Q: The target is a DUF488 family protein from a Candidatus Bathyarchaeota archaeon.

Target sequence: MVNIQTLGYGGKKSAEFFQELKAIDPDIIIDVRENPDKAFLGCYTRPKLSEKLGEIYTWIPELGNKSRKMPPTLIDEEEGIRKLLELAKDKERFVLLCSEKLEERCHRSYVKARFLESLNDPGLDK

Starting minibinder: GEEEEEVEAQLEELEEEPESNIEFYRRLFRELRSVEEVREYFESEEDARMFLLVMRRYARRNQ

Structure prediction before any mutation:
């Protein structure tokens, strides 16, 4: 059964963020940021996260928030969700990664909801 | 309060950055002062806002 959690790095030390991430023990970490190379602290840029986290880290640019605010408008929601469903064929423990401290102020909560809906919708499970 | 704790945590992270990154941030902060002005240089409004708060603290600390 797919388990989906979200985690933002805002408002905490990097060691705390990575400890929380390790405690979740995800099978896969999905970066849903529009422009991860522009993260404020360099340790959160895509190259640095890829180096630190290895193969379980991936970026899905289609899940980025084009509107840059709430409510979100994703770059390509249909394709982003399709990629998540494909990964869910052999991954169970997902973390959706973004910058915001609070989940409800970040588009990652919208992505999580859409992903869960798609997992339970027969038309989208193909 | 919570904002001060968040800024202090991020300031500690900033001080571990490579000098080239710190110098870039210092130049940016010298020229731009608002979220709207710096927004395009950062991934999110949250990053931009935190950048300004952290750099204000950094500048006072390193006078």
């Amino acid at each position: 059964m797919v388990n989906i959690q979200t985690l933002g790095y805002g408002g905490k030390k990097s060691a705390e963020f990575f400890q929380e991430l390790k405690a979740i023990d995800p099978d896969i970490i999905i970066d849903v940021r529009e422009n991860p190379d522009k993260a404020f602290l360099g340790c959160y840029t895509r190259p640095k996260l890829s180096e630190k986290l290895g193969e379980i880290y991936t970026w899905i640019p289609e899940l980025g928030n084009k509107s840059r605010k709430m409510p979100p408008t994703l770059i390509d929601e249909e394709e982003g969700i399709r990629k998540l469903l494909e990964l869910a064929k052999d991954k169970e423990r997902f973390v959706l990664l973004c910058s915001e401290k609070l989940e409800e102020r970040c588009h990652r909560s919208y992505v999580k909801a859409r992903f869960l809906e798609s997992l339970n919708d027969p038309g989208l499970d193909k | 309060g919570e904002e001060e704790e968040e800024v202090e945590a991020q300031l500690e992270e900033l001080e571990e950055e490579p000098e080239s990154n710190i110098e870039f941030y210092r130049r940016l902060f010298r020229e731009l002062r608002s979220v709207e002005e710096v927004r395009e240089y950062f991934e999110s409004e949250e990053d931009a806002r935190m950048f300004l708060l952290v750099m204000r603290r950094y500048a006072r600390r390193n006078q």

A: Every structure and effect on binding discussed here is computed, not measured.

Q: What does the first step, Gln10→Leu in the binder's first helix, do?

A: Gln10 hydrogen-bonds to the backbone of target Lys12. The mutation is predicted to be damaging. The variant has no reliable placement on the target, but leucine's side chain cannot make that bond, which may be the cost.

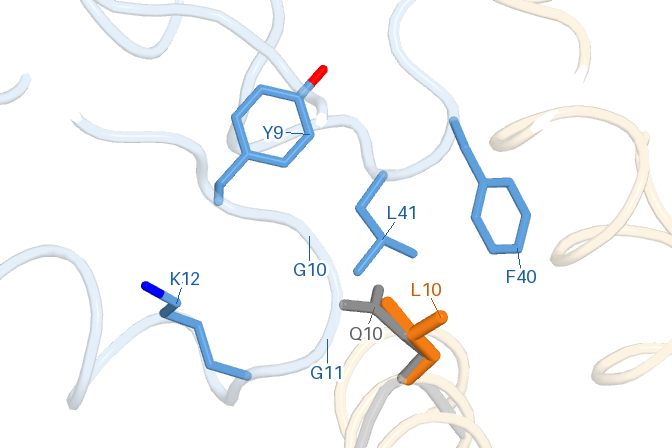
Gln10→Leu overlaid on the earlier pose near target Gly11 and Lys12, with the old side chain gray, the new one orange and target residues blue. Here and below, any dashes link polar atoms that lie close in one sampled model; the text goes by what most predictions agree on, which may be fewer bonds.

Q: What about Ala9→Val next door?

A: Binder Ala9 only grazes target Lys12 and Lys13. Valine is strongly disfavored by the calculation. Its pose is too uncertain to read, though a side chain that branches so near the backbone may suit this helix poorly.

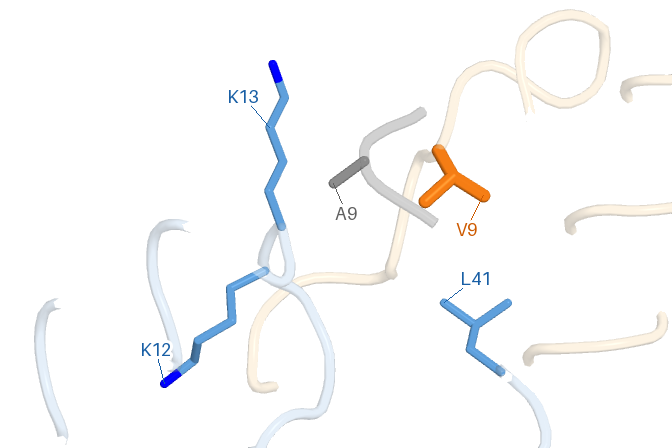
Ala9→Val overlaid on the earlier pose, near target Lys12, Lys13 and Leu41.

Q: And Gln10→His, again replacing the glutamine bonded to target Lys12?

A: This is expected to hurt. Histidine rests against target Gly11 and bonds to that backbone instead, while binder Glu13 loses its bond to the backbone of target Ser14. The position seems to need glutamine's particular reach as well as its polarity.

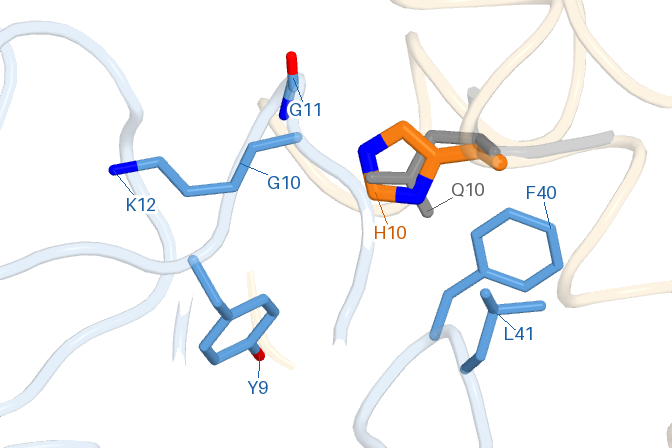
Gln10→His beside target Gly11 and Lys12.

Q: How do Tyr41→Ser and Val54→Phe fare together?

A: Tyr41, in the binder's third helix, brushes target Lys38, and Val54, in the fourth, sits against target Phe40. The predicted effect is negative. With no dependable pose and both positions changed, neither mutation can be singled out.

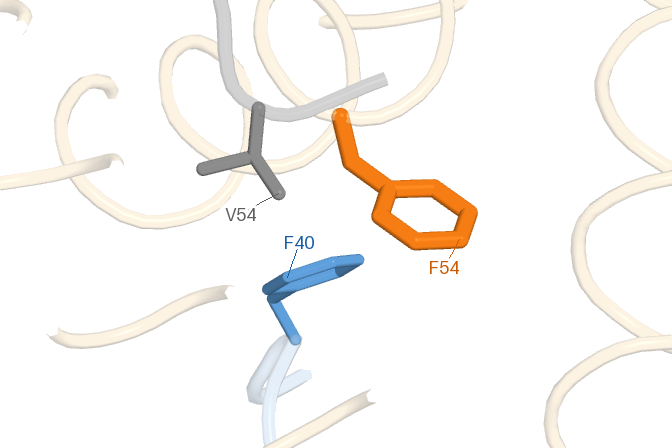
Val54→Phe beside target Phe40.

Q: What happens with Tyr25→Val and Glu43→Asp?

A: Tyr25, in the binder's second helix, lies against target Phe40 and bonds to its backbone. Glu43, in a binder loop, touches target Arg33, Asn35 and Lys38 and bonds to the backbone at Glu34 and Lys38. The pair is predicted to be harmful. Either shorter side chain might fall short of its partners, but the pose is too uncertain to tell.

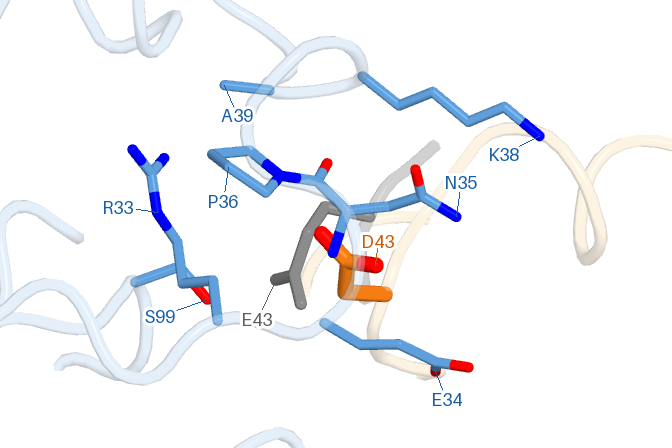
Glu43→Asp overlaid on the earlier pose, near target Arg33, Asn35 and Lys38.

Q: And Val54→Ile alone, where the binder meets target Phe40?

A: The calculation disfavors it, so the starting design is still the running best. No trustworthy pose emerges. Both larger residues tried here appear in poorer variants, which hints at limited room.

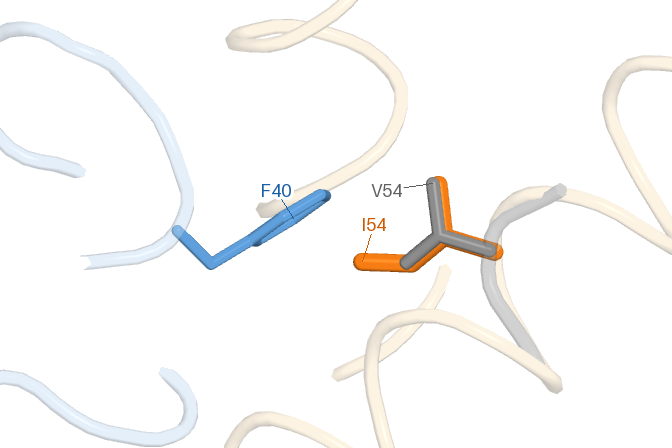
Val54→Ile beside target Phe40.

Q: What comes of Glu40→Asp with Glu45→Asp?

A: Glu40, in the binder's third helix, bonds through its backbone to target Lys38; Glu45, in the fourth, has no lasting contact. The pair is predicted to be advantageous and is carried forward. Asp40 keeps the backbone bond, Asp45 forms a salt bridge with target Arg68, and the binder's backbone at Arg39, Phe42 and Glu43 now bonds to that arginine too. Securing it probably explains the gain, though this step does not separate the mutations.

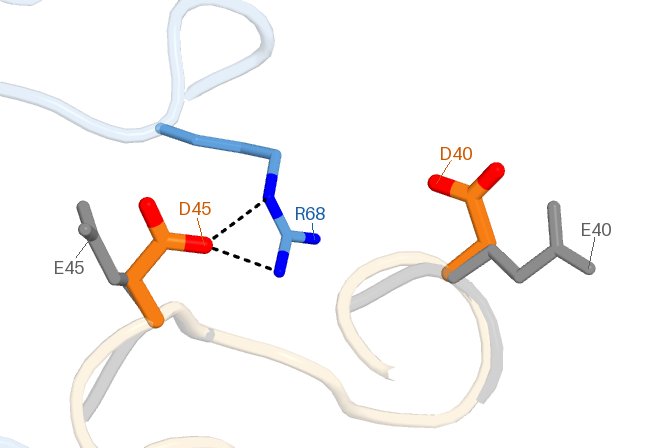
Glu40→Asp and Glu45→Asp with target Arg68.

Q: How about Glu13→Asp in the first helix?

A: Binder Glu13 touches target Ser14 and Leu41, bonding to the serine's side chain and backbone. The mutation is expected to help and joins the running best. Aspartate keeps those contacts and, along with binder Ala9, settles against target Lys13, while binder Glu17 gains a bond to the backbone of target Cys43. The shorter side chain may draw the helix closer.

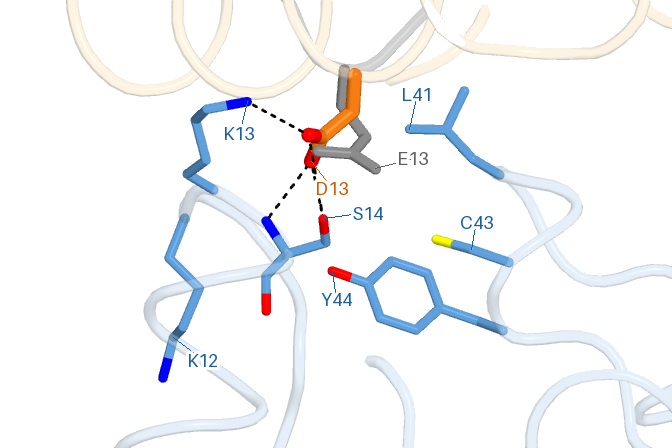
Glu13→Asp near target Lys13, Ser14 and Leu41.

Q: What does Glu46→Lys do in the fourth helix?

A: Binder Glu46 lies against target Glu100 and bonds to the backbone of target Lys101. The predicted effect is strongly negative. Lysine makes a salt bridge with Glu100, but the bond to Lys101 goes, as do the backbone bonds from binder Arg39 and Phe42 to target Arg68. Binder Glu6 also stops packing against Lys101. The new charge pair apparently cannot repay those losses.

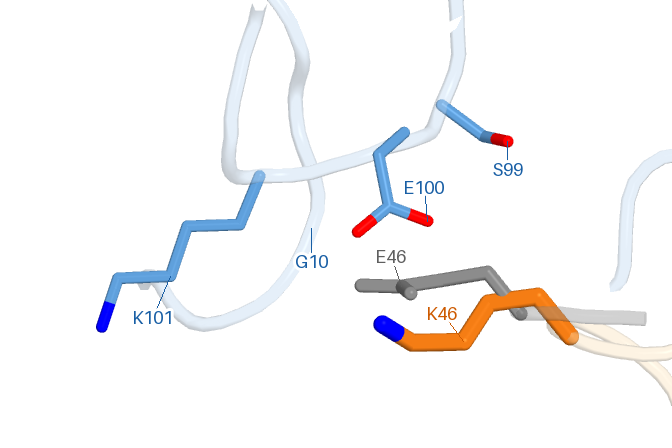
Glu46→Lys near target Glu100 and Lys101.

Q: And Phe51→Ile, in the same helix?

A: Binder Phe51 presses against target Phe40. Isoleucine is predicted to be very damaging. It still reaches Phe40, but the surroundings shift: despite some new contacts, binder Phe42 leaves that ring, and binder Asp40 and Glu17 lose bonds to target Lys38 and Cys43 respectively. A broad aromatic side chain probably fits here better than a smaller, branched one.

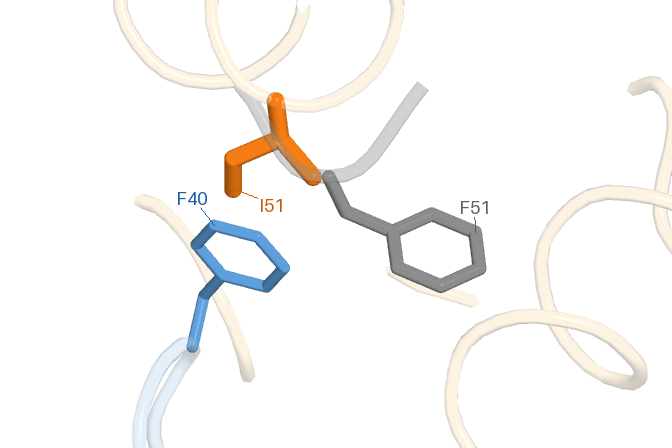
Phe51→Ile beside target Phe40.

Q: What about Leu14→Phe in the first helix?

A: Binder Leu14 contacts target Leu41. The calculation favors phenylalanine, making this the running best. The new ring reaches target Phe40 as well as Leu41, and that wider hydrophobic cover likely outweighs the loss of binder Glu17's bond to target Cys43.

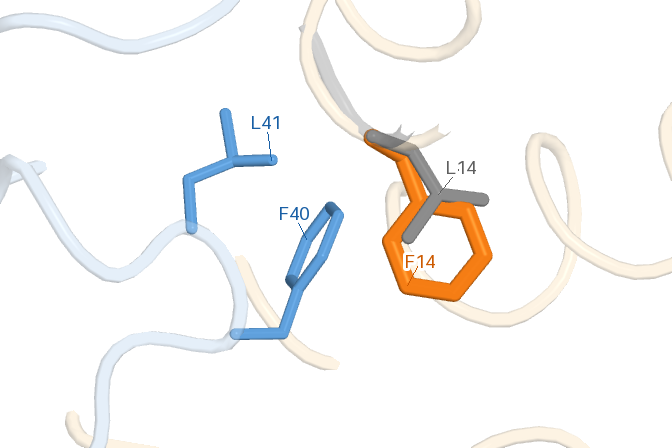
Leu14→Phe with target Phe40 and Leu41.

Q: How does Asn21→Arg fare in the second helix?

A: Binder Asn21 has no consistent contact with the target. The mutation is predicted to be harmless but no real gain, and it is not kept. Arginine bonds to the backbone of target Ala39 and Phe40, while binder Gln10 replaces Phe14 against target Leu41. The new bonds may only offset the cost of ordering a long, flexible side chain.

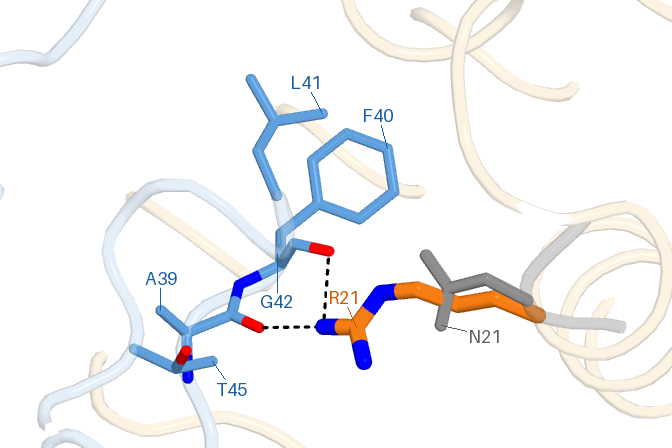
Asn21→Arg near target Ala39, Phe40 and Leu41.

Q: And Asn21→Arg combined with Asp47→Glu?

A: Asp47, in the binder's fourth helix, only skims target Tyr9, Lys38, Phe40 and Ser99. The predicted effect is positive, and both mutations are kept. Glu47 fits against target Tyr9 and Ser99 and bonds to Tyr9 and the Phe40 backbone. Arg21 makes the same backbone bonds as before and touches target Gly42. Since Arg21 alone is neutral, glutamate's extra reach probably supplies the gain, by itself or together with the arginine.

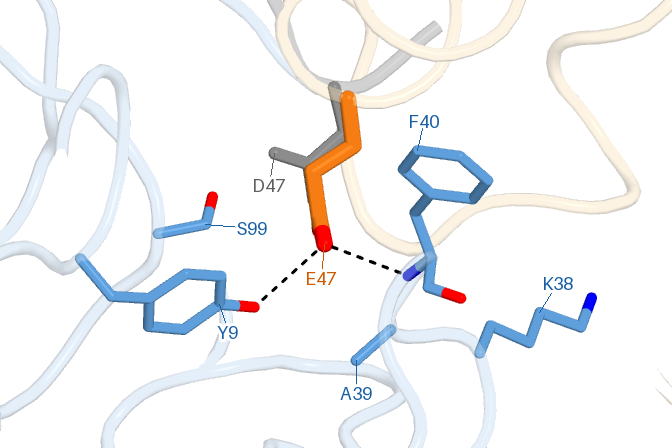
Asp47→Glu near target Tyr9, Phe40 and Ser99.

Q: What does Glu43→Tyr do in the binder's loop?

A: Glu43 now nestles among target Arg33, Asn35 and Lys38, bonding to the backbone of the latter two and, through its own backbone, to target Arg68. Tyrosine is expected to hurt badly. It adds contacts with target Ala39 and Ser99 but gives up the bonds to Asn35 and Lys38, and binder Gln10, Tyr25 and Ser44 lose their bonds too. The bulky ring seems to unsettle a wide polar network.

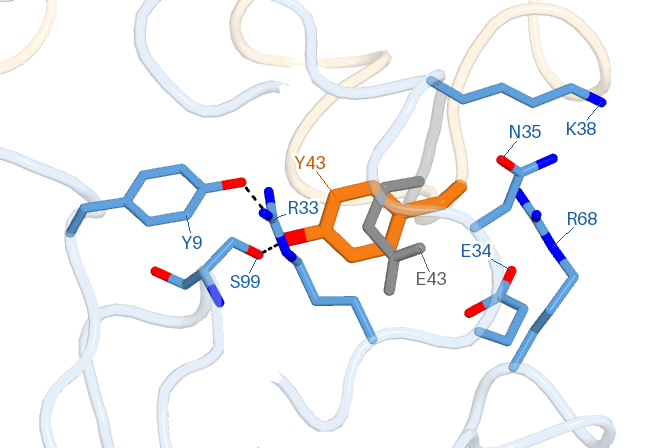
Glu43→Tyr among target Arg33, Asn35, Lys38 and Ser99.

Q: What about Glu17→His with Tyr25→Ser?

A: Glu17, in a binder loop, touches target Leu41 and bonds to the backbone of target Gly42; binder Tyr25 holds target Phe40 by packing and a hydrogen bond. The calculation strongly disfavors the pair. His17 makes no stable contact and Ser25 hardly reaches Phe40, so either loss, or both, could be responsible.

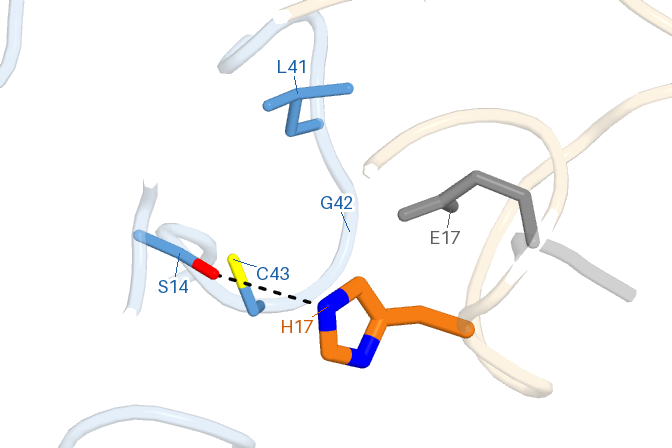
Glu17→His near target Leu41 and Gly42.

Q: And Asp45→Asn, at the binder's salt bridge with target Arg68?

A: That is predicted to be harmful. Asparagine makes only glancing contact with the arginine. Because it is about the size of aspartate but neutral, the negative charge is probably what matters.

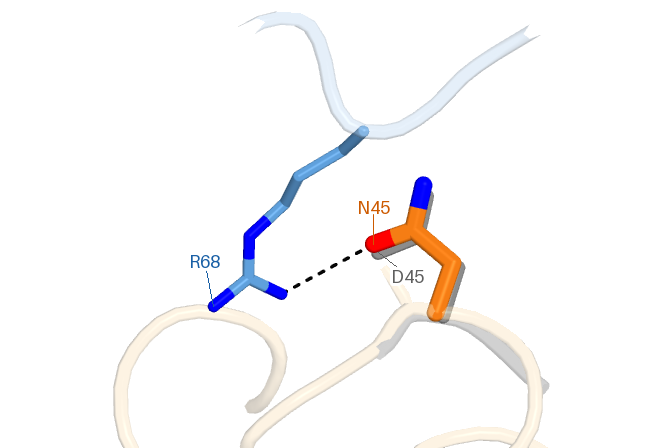
Asp45→Asn beside target Arg68.

Q: How does Ala9→Glu turn out?

A: Binder Ala9 now sits against target Lys12 and Lys13. Glutamate is predicted to be tolerated, with little change, and the running best keeps alanine. Glu9 touches Lys13 without forming a salt bridge. Since a longer residue fits, valine's trouble may be branching more than size, although it was tried in an earlier design.

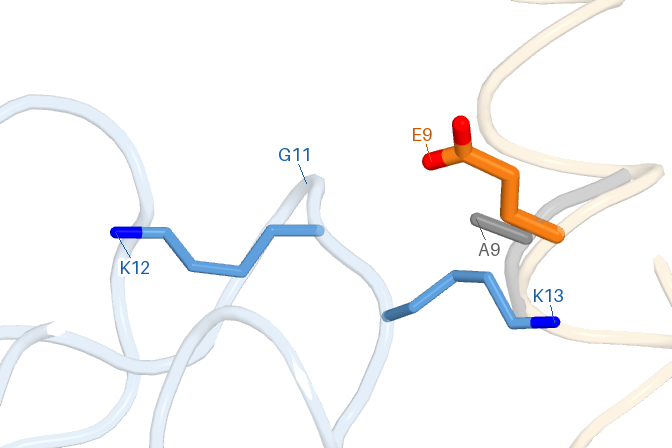
Ala9→Glu near target Lys12 and Lys13.

Q: What follows from Glu6→Lys with Tyr25→Glu?

A: Glu6, in the binder's first helix, touches target Gly11 and forms a salt bridge with target Lys101; binder Tyr25 still holds target Phe40. The pair is predicted to be severely damaging. Lys6 puts a positive charge beside Lys101, and binder Glu2 loses its own salt bridge to that lysine. Glu25 touches Phe40 but lacks the backbone bond. Both mutations may contribute.

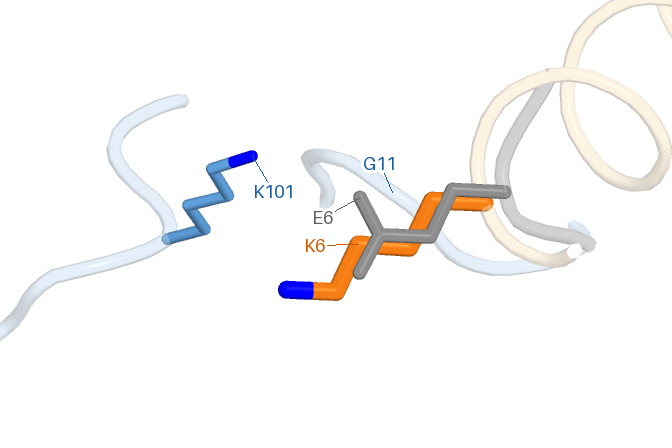
Glu6→Lys with target Gly11 and Lys101.

Q: And Glu6→Arg alone, replacing the same partner of target Lys101?

A: The predicted effect is negative. Arg6 still touches target Gly11 but lies near target Lys101 and Arg105, and binder Glu2 and Glu46 lose their links to Lys101. Charge repulsion is a likely cause, and would fit the lysine variant too.

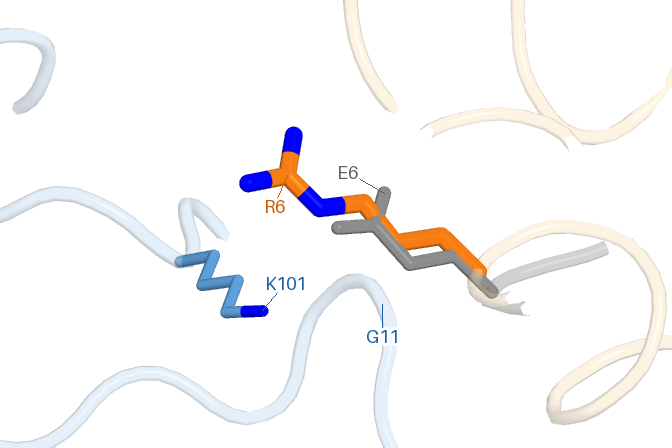
Glu6→Arg with target Gly11 and Lys101.

Q: Which design is best overall?

A: The one carrying Glu13→Asp, Leu14→Phe, Asn21→Arg, Glu40→Asp, Glu45→Asp and Asp47→Glu. The calculation favors it far above the start and models its interface with confidence.

Final sequence: GEEEEEVEAQLEDFEEEPESRIEFYRRLFRELRSVEEVRDYFESDEEARMFLLVMRRYARRNQ

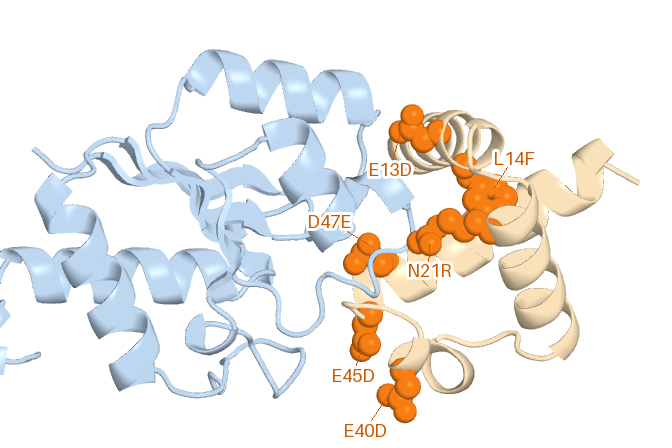
The final complex, with the target pale blue, the binder pale orange and the side chains that differ from the start as orange spheres.

Q: What does this target want from a binder?

A: The predictions favor a largely aromatic cradle for target Phe40, built from binder Phe14, Tyr25, Phe42 and Phe51, with a compact Val54. The evidence is clearest at positions 14 and 51, since Tyr25 changes only alongside other residues and Phe42 is never varied.

Around that core, they favor acids facing the target's positive charges: binder Glu6 at target Lys101, and binder Asp45 at target Arg68. Length appears to matter too, with a short aspartate at binder position 13 for target Ser14 and a longer glutamate at 47 for target Tyr9. They also favor keeping binder Gln10, Glu43 and Glu46, which bond to the target's backbone.

In the binder, they disfavor positive charge at 6 or 46, valine at 9, a bulky ring at 43, a neutral amide at 45 and trading the ring at 51 for isoleucine. Even a new salt bridge or hydrogen bond can come with a poorer prediction when the existing network is disturbed.